# Substitutions in a nanobody against a Lacticaseibacillus DUF2187 protein

The target is the DUF2187 domain-containing protein from Lacticaseibacillus: MAQVITVGETVDVKKSKQVPLSFTGTVEKLYANAALLTIDSFNKADKEVVDDLKNRTVVNYKDIKKDGQAVEPPAPEEPTGRNNRSAKTTKK

The starting nanobody, numbered sequentially rather than by an antibody scheme: QLQLVESGGGLVQAGGSLRLSCTASGSTGYMGWFRQGPGKEREFVASINEAGTTTYYVDSVKGRFTISRDNAKNTLYLQMNSLKSEDTAVYYCAATSGGLGFYFEHWGKGTRVTVSS

Here is the predicted structure of the unmutated complex.
């Protein structure tokens, strides 16, 4: 169904009734309902808007696809004592 | 808490014009207008950056609608010309918490626009 995405992954946003900009981007940060994306490639007609955004925008997960599939953030990390640092799943 | 209050909605004949206003209780980043027609999901209409210099419109309103803002009054405007029945909707003012683009976190309660044929 939905793919779990993480920071550093490439994703797609397609122009829709909710998001007036199509682009391919890289996940920079994950929030509860949305991700901050770096805008990597876009329609050149949108250059002025992309420059004004400084090549970064926040997009709701429901408007993001990866390989044509819906996405979701990872589940919150379960506390396991000594693994509360960022060492667990960060080697990608 | 940022408050957004729309005004200017009403009943207008097709071909007519209407100007919507939205007053914010404080400074905002990007602002925009969305609309929700009967039985439809809310859709993007137009947006404007903080400085008021860069605008973006959904294709269906280009050339008919003009978004603008007056930052001294914390007020956003939508001038709607050549109105059509498909423009009938509740129009919502929206704002970001800063320069986060099209992720609008603050919403007004909407103002109703009805375009009669």

All structures and effects of substitutions described here are a model's predictions, not measurements.

## T54K

Replacing the nanobody's T54 with lysine makes it less likely to bind, by the model, than the starting design, which is our first reference. The threonine rests against target E48, V49 and D52. A positive charge might seem to suit the two acidic neighbours, but the mutant cannot be placed reliably on the target. Lysine may be too long and polar for the spot beside V49, and the reference keeps T54.

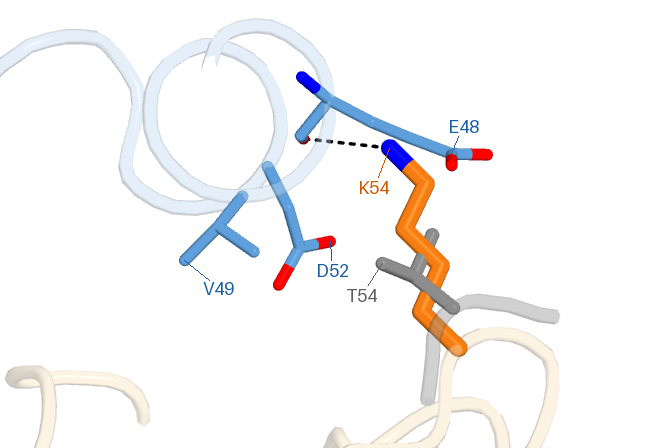
T54K beside target E48, V49 and D52, with the old side chain in gray, the new one in orange and target residues in blue. The close-ups each come from a single predicted structure, whose polar contacts are dashed; a bond that most other predictions lack is treated as absent in the text.

## Y30L+F102Y

The double mutant Y30L+F102Y is predicted to be about as likely to bind as the reference. Originally, binder Y30 hydrogen-bonds to target D52 and leans on L53, while binder F102 sits against target P20, L21, V49 and L53. The mutant docks differently, with L30 grazing target L36 and V58, and Y102 just reaching target R56. These sparse contacts do not explain why it holds level. Neither substitution is carried forward.

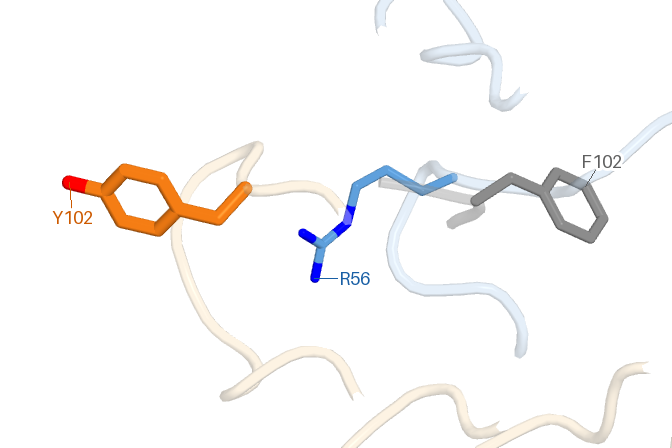
F102Y near target R56, with the old binder superimposed on the new pose.

## T54V

With T54V, the model finds the nanobody more likely to bind, and this mutant becomes the reference. Valine has the branched shape of threonine, with a methyl in place of the hydroxyl. Its target partners are V49 and L53, where threonine's were E48, V49 and D52, which suggests that a fully nonpolar side chain suits this face of the target helix.

The whole nanobody also shifts, and its L100 loses a backbone hydrogen bond to target T57. Several other binder residues therefore have new partners in the comparisons that follow.

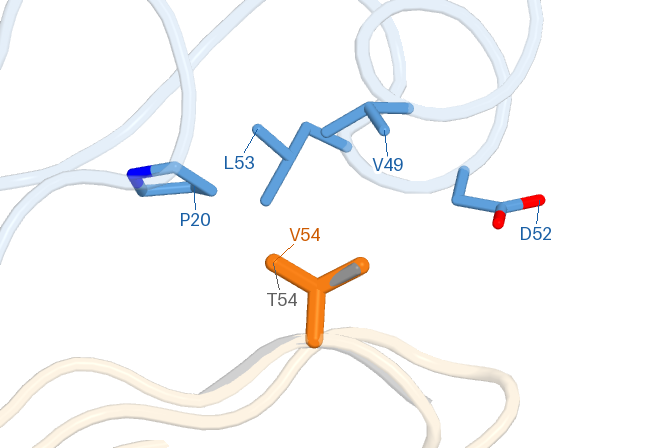
T54V with target P20, V49, D52 and L53, the old binder overlaid on the new pose.

## L100H

L100H lowers the modelled likelihood of binding and is dropped. Neither leucine nor histidine keeps a consistent contact with the target. Elsewhere, binder V54 gains packing against target P20, and binder Y103 against target L36. The contacts do not account for the decline, a reminder that added packing need not mean a better design.

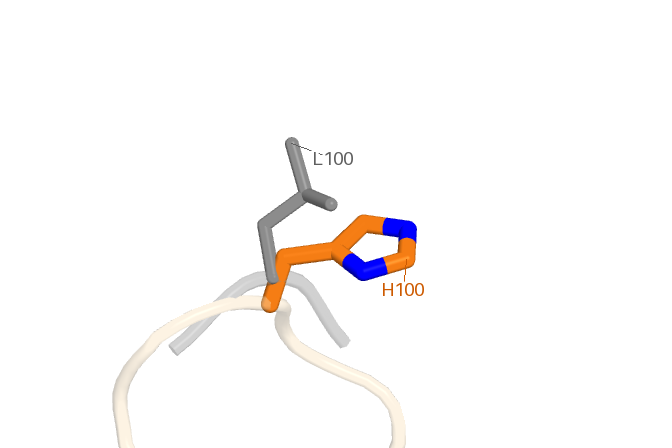
L100H, with no target residue near enough to draw.

## Y56Q

The Y56Q mutant is far less likely to bind, by the model. In the reference, binder Y56 lies against target Q18, V19, V58, V59 and N60, and hydrogen-bonds to D63 and the backbone of N60. With glutamine, no dependable pose emerges. An amide can make hydrogen bonds, but it probably cannot replace the broad ring that spans the target's loop and strand here. Y56 stays.

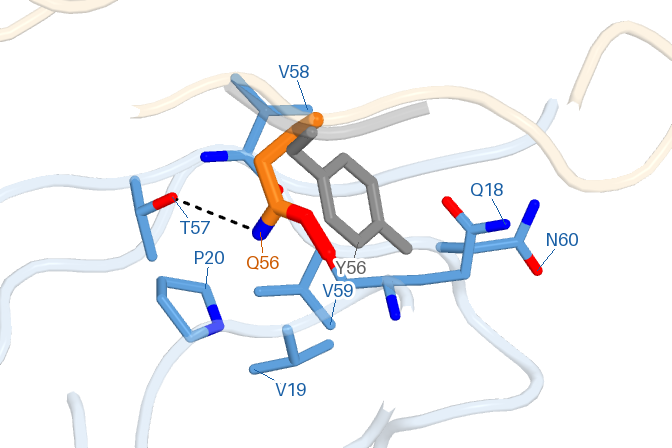
Y56Q among target Q18, V19, P20, T57, V58, V59 and N60.

## Y30E

Binding becomes far less likely in the prediction for Y30E, which is discarded. In the reference pose, binder Y30 packs against target T57 and V58, with hydrogen bonds to T57 and the V58 backbone. Glutamate leaves the docking uncertain. One plausible cost is placing a charge, which prefers to stay in water, against a partly nonpolar stretch of the target.

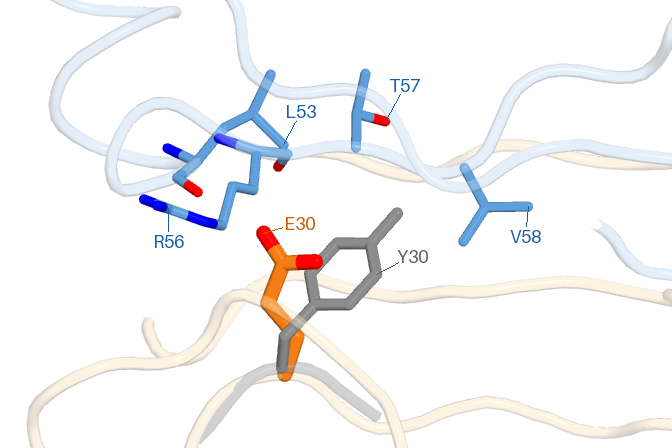
Y30E overlaid on the reference pose, near target L53, R56, T57 and V58.

## F104Y

Adding a hydroxyl through F104Y leaves the nanobody less likely to bind, according to the model. Binder F104 nestles against target Y31 and V58, an aromatic and aliphatic pair well suited to a plain phenyl ring. The mutant has no trustworthy pose to inspect, but the hydroxyl may crowd this patch or lack a polar partner. The reference retains F104.

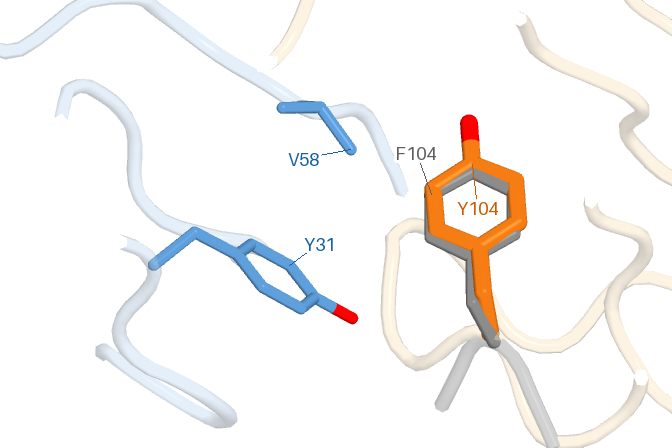
F104Y placed on the reference pose beside target Y31 and V58.

## Y56L

The model rates Y56L far less likely to bind and cannot settle on a placement for it. Leucine is hydrophobic, but it is shorter than tyrosine and cannot make its hydrogen bonds to target N60 and D63. Taken with Y56Q, this suggests that the site needs both a broad packing surface and a polar tip. Tyrosine supplies both and is kept.

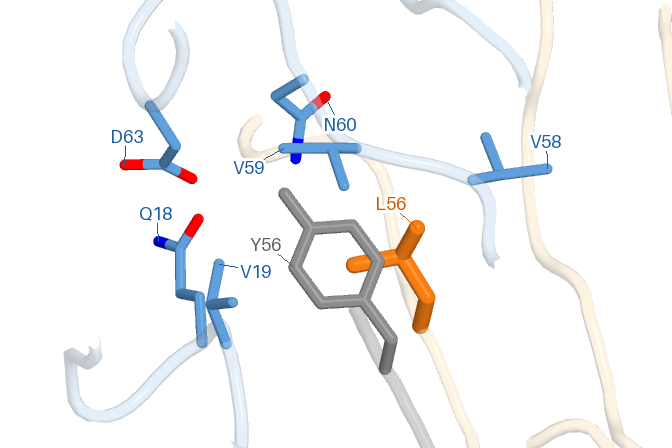
Y56L surrounded by target Q18, V19, V58, V59, N60 and D63.

## Y30T

Y30T makes predicted binding far less likely and is set aside. Threonine retains a hydroxyl but holds it much closer to the backbone, so it probably cannot reproduce tyrosine's hydrogen bonds and packing at target T57 and V58. The mutant's position on the target is too uncertain to confirm this.

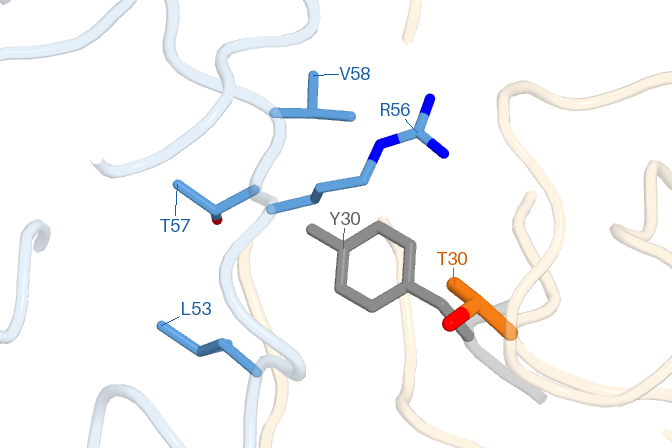
Y30T with target L53, R56, T57 and V58.

## V54G

Removing the side chain with V54G gives a mutant that is less likely to bind, by the model. Binder V54 covers target V49 and L53, whereas glycine only brushes target D52. The loss of nonpolar packing is the likely cost, perhaps along with a more flexible backbone. Valine remains in the reference.

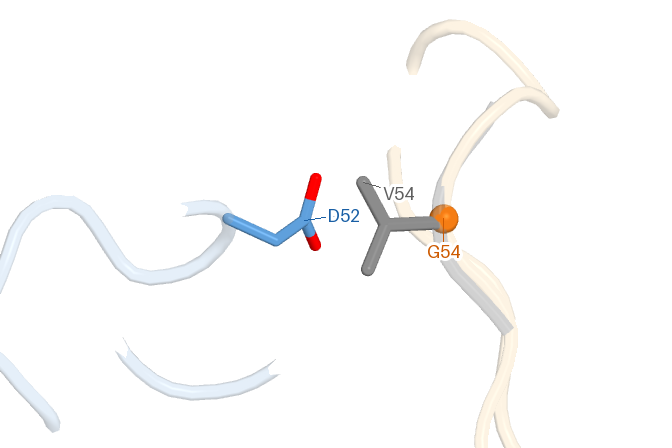
V54G near target D52, with the old binder superimposed on the new pose.

## Y30W

With Y30W, the computed chance of binding falls sharply, so the reference is unchanged. Tryptophan is aromatic like tyrosine, yet it yields no reliable complex. Its larger ring system and differently placed hydrogen-bond donor may fit poorly along target T57 and V58. Aromatic character alone does not appear to be enough here.

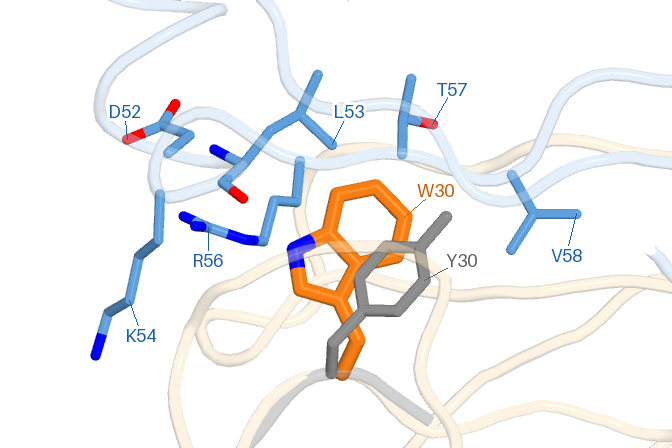
Y30W laid over the reference pose, with target D52, L53, K54, R56, T57 and V58.

## V54A

V54A is far less likely to bind in the model's estimate and is not kept. Alanine lacks the branches with which valine reaches target V49 and L53, and the mutant finds no convincing pose. Lost packing would fit both this result and V54G, although the contacts do not explain why alanine fares worse than glycine.

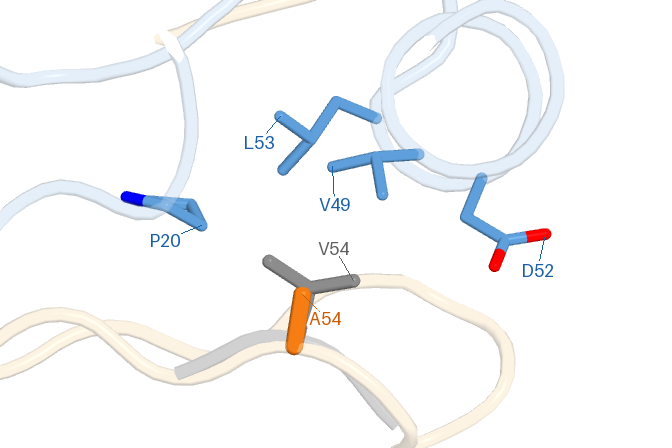
V54A on the reference pose, beside target P20, V49, D52 and L53.

## F102M

The prediction for F102M is a nanobody less likely to bind. In the reference, binder F102 lies against target R56, and a flat ring is generally a good partner for arginine. Flexible methionine may hold this arrangement less well, though the mutant's docking is too doubtful to show how. The substitution is left behind.

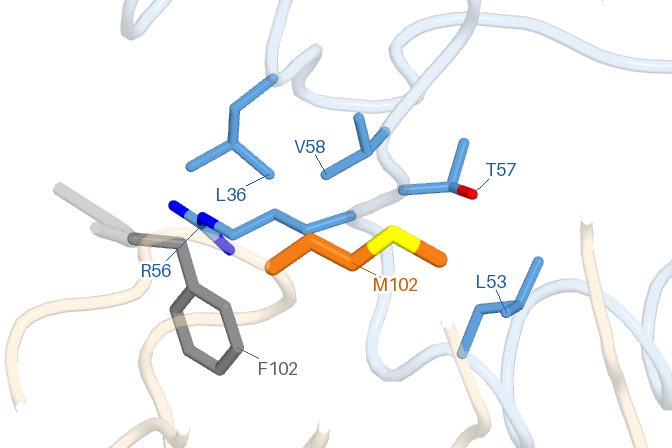
F102M superimposed on the reference pose, with target L36, L53, R56, T57 and V58.

## Y30L+F102L

Together, Y30L+F102L make the nanobody more likely to bind, by the model, and both join T54V in the reference. Binder position 30 gives up its hydrogen bonds to target T57 and V58, and the leucine only skims L36 and V58. At binder position 102, packing against target R56 gives way to light contact with L36 and R56.

The pose shifts again. Such faint contacts do not explain the gain by themselves, but two compact nonpolar side chains may let the rest of the nanobody settle better. Neither leucine is tested alone, so the credit belongs to the pair. Y30 thus proves replaceable in this combination, despite the poor results for glutamate, threonine and tryptophan.

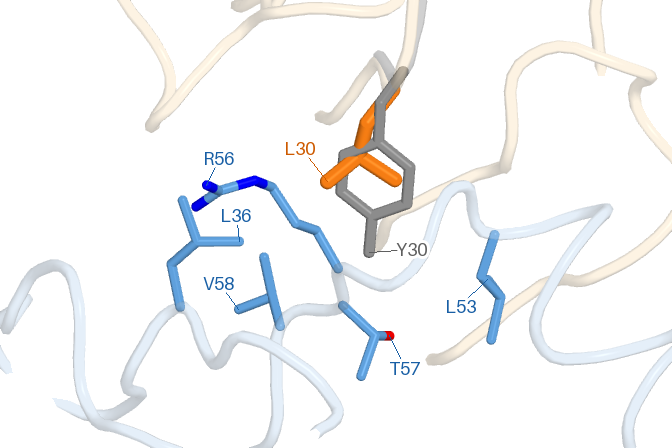
Y30L near target L36, L53, R56, T57 and V58.

## F104I

Compared with the updated reference, F104I is predicted to be less likely to bind and is rejected. Binder F104 still packs against target Y31 and V58, while isoleucine makes no lasting contact, suggesting that the ring's reach matters.

The effects spread across the interface. Binder Y56 and the backbone of Y57 gain hydrogen bonds to target N60, and binder W107 meets target Y31. Meanwhile, binder N49 and D59 lose hydrogen bonds to target D52 and Q18, respectively, and the binder's own V58 leaves target N60. The gains apparently do not offset the losses.

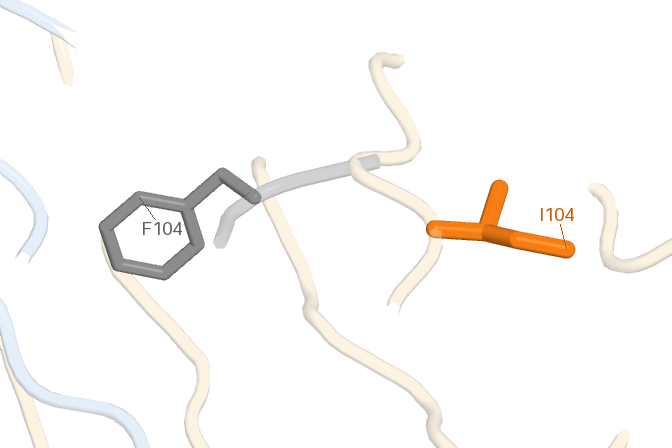
F104I with the old binder overlaid on the new pose and no target residue close enough to show.

## L100H with Y30L+F102L in place

On this reference, L100H leaves the modelled likelihood of binding essentially unchanged and is not adopted. Leucine has no stable target partner, and histidine only grazes target R56. The same substitution was unfavorable before Y30L+F102L, so its effect seems to depend on the surrounding sequence and pose.

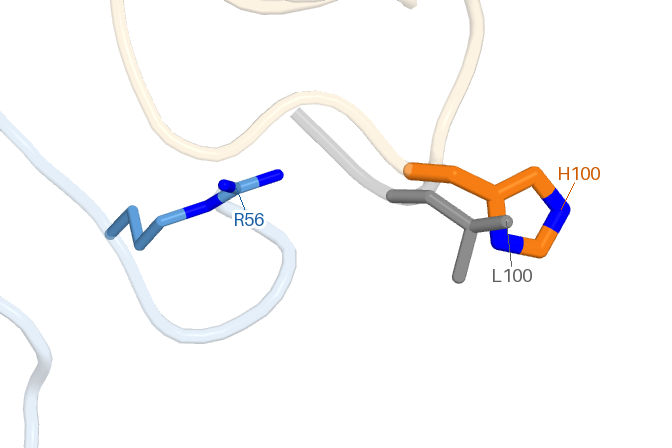
L100H beside target R56.

## G101I+Y103L

The model judges G101I+Y103L less likely to bind, and the reference stands. Binder G101 lightly touches target R56, but isoleucine there finds no steady partner. Binder Y103 lies against target K29 and L36, while leucine contacts E28 and L36. Isoleucine may restrict a loop that needs glycine's freedom, or leucine may cover the surface less well than a ring. This mutant cannot separate the two.

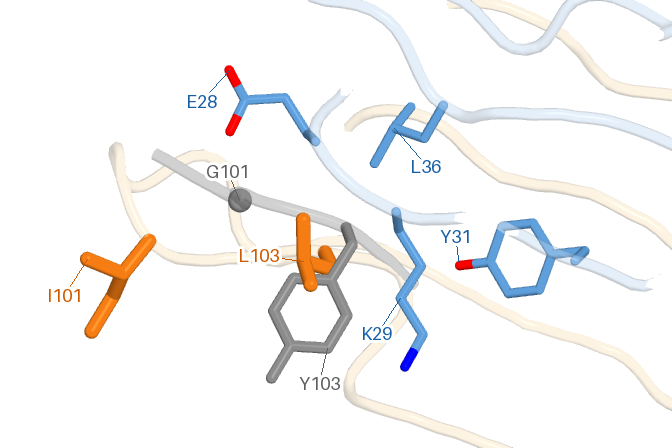
G101I+Y103L with target E28, K29, Y31 and L36.

## N49S

N49S raises the predicted likelihood of binding and is carried into the reference. Binder N49 hydrogen-bonds to the backbone of target D52 and packs against D52 and L53. Serine keeps that packing and also hydrogen-bonds to D52.

Around it, binder T53 and the backbones of E50 and A51 all gain hydrogen bonds to target D52, while binder V58 loses its contact with target N60. The smaller side chain probably lets the loop close around the aspartate, whose carboxylate is well suited to hydroxyl and backbone NH donors.

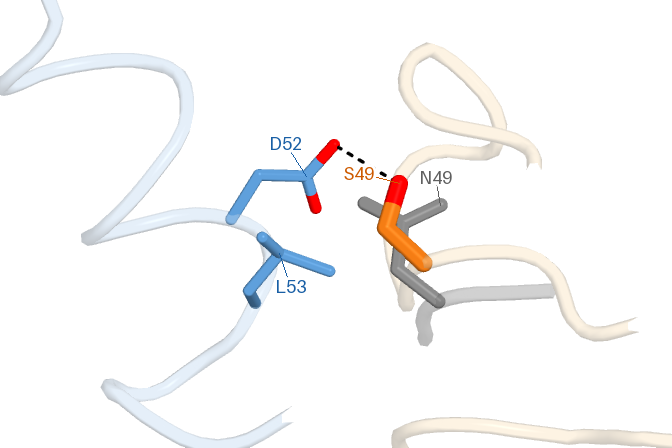
N49S next to target D52 and L53.

## Y30L+N49S+T54V+F102L

The best design overall carries Y30L+N49S+T54V+F102L. By the model it is far more likely to bind than the starting nanobody, although confidence in its predicted interface is only moderate.

Its sequence is: QLQLVESGGGLVQAGGSLRLSCTASGSTGLMGWFRQGPGKEREFVASISEAGTVTYYVDSVKGRFTISRDNAKNTLYLQMNSLKSEDTAVYYCAATSGGLGLYFEHWGKGTRVTVSS

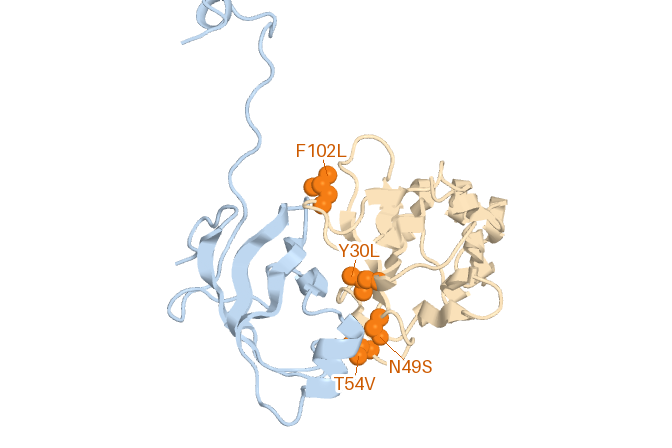
The whole final complex, with the target in pale blue, the binder in pale orange and side chains that differ from the start as orange spheres.

## What the predictions favor against this target

At the target helix bearing V49, D52 and L53, the predictions favor nonpolar packing beside a cluster of hydrogen bonds. Valine at binder position 54 covers target P20, V49 and L53, while a small serine at binder position 49 joins T53 and the E50 and A51 backbones around target D52. Binder E50 also forms a salt bridge with target K54.

Around target V58, they favor particular aromatic residues: tyrosine at binder position 56, which packs broadly and hydrogen-bonds to target N60 and D63, and phenylalanine at 104, against target Y31 and V58. At binder positions 30 and 102, leucines are favored as a pair despite little direct contact. Further support appears to come from binder F44 on target N33, A34 and V58, and from the salt bridge between binder D59 and target K62, though neither binder position is varied here.

The predictions argue against lysine or a very small residue at binder position 54, glutamine or leucine at 56, and tyrosine or isoleucine at 104. They also disfavor glutamate, threonine or tryptophan at 30, methionine at 102 and the G101I+Y103L pair, and they show no benefit from histidine at 100.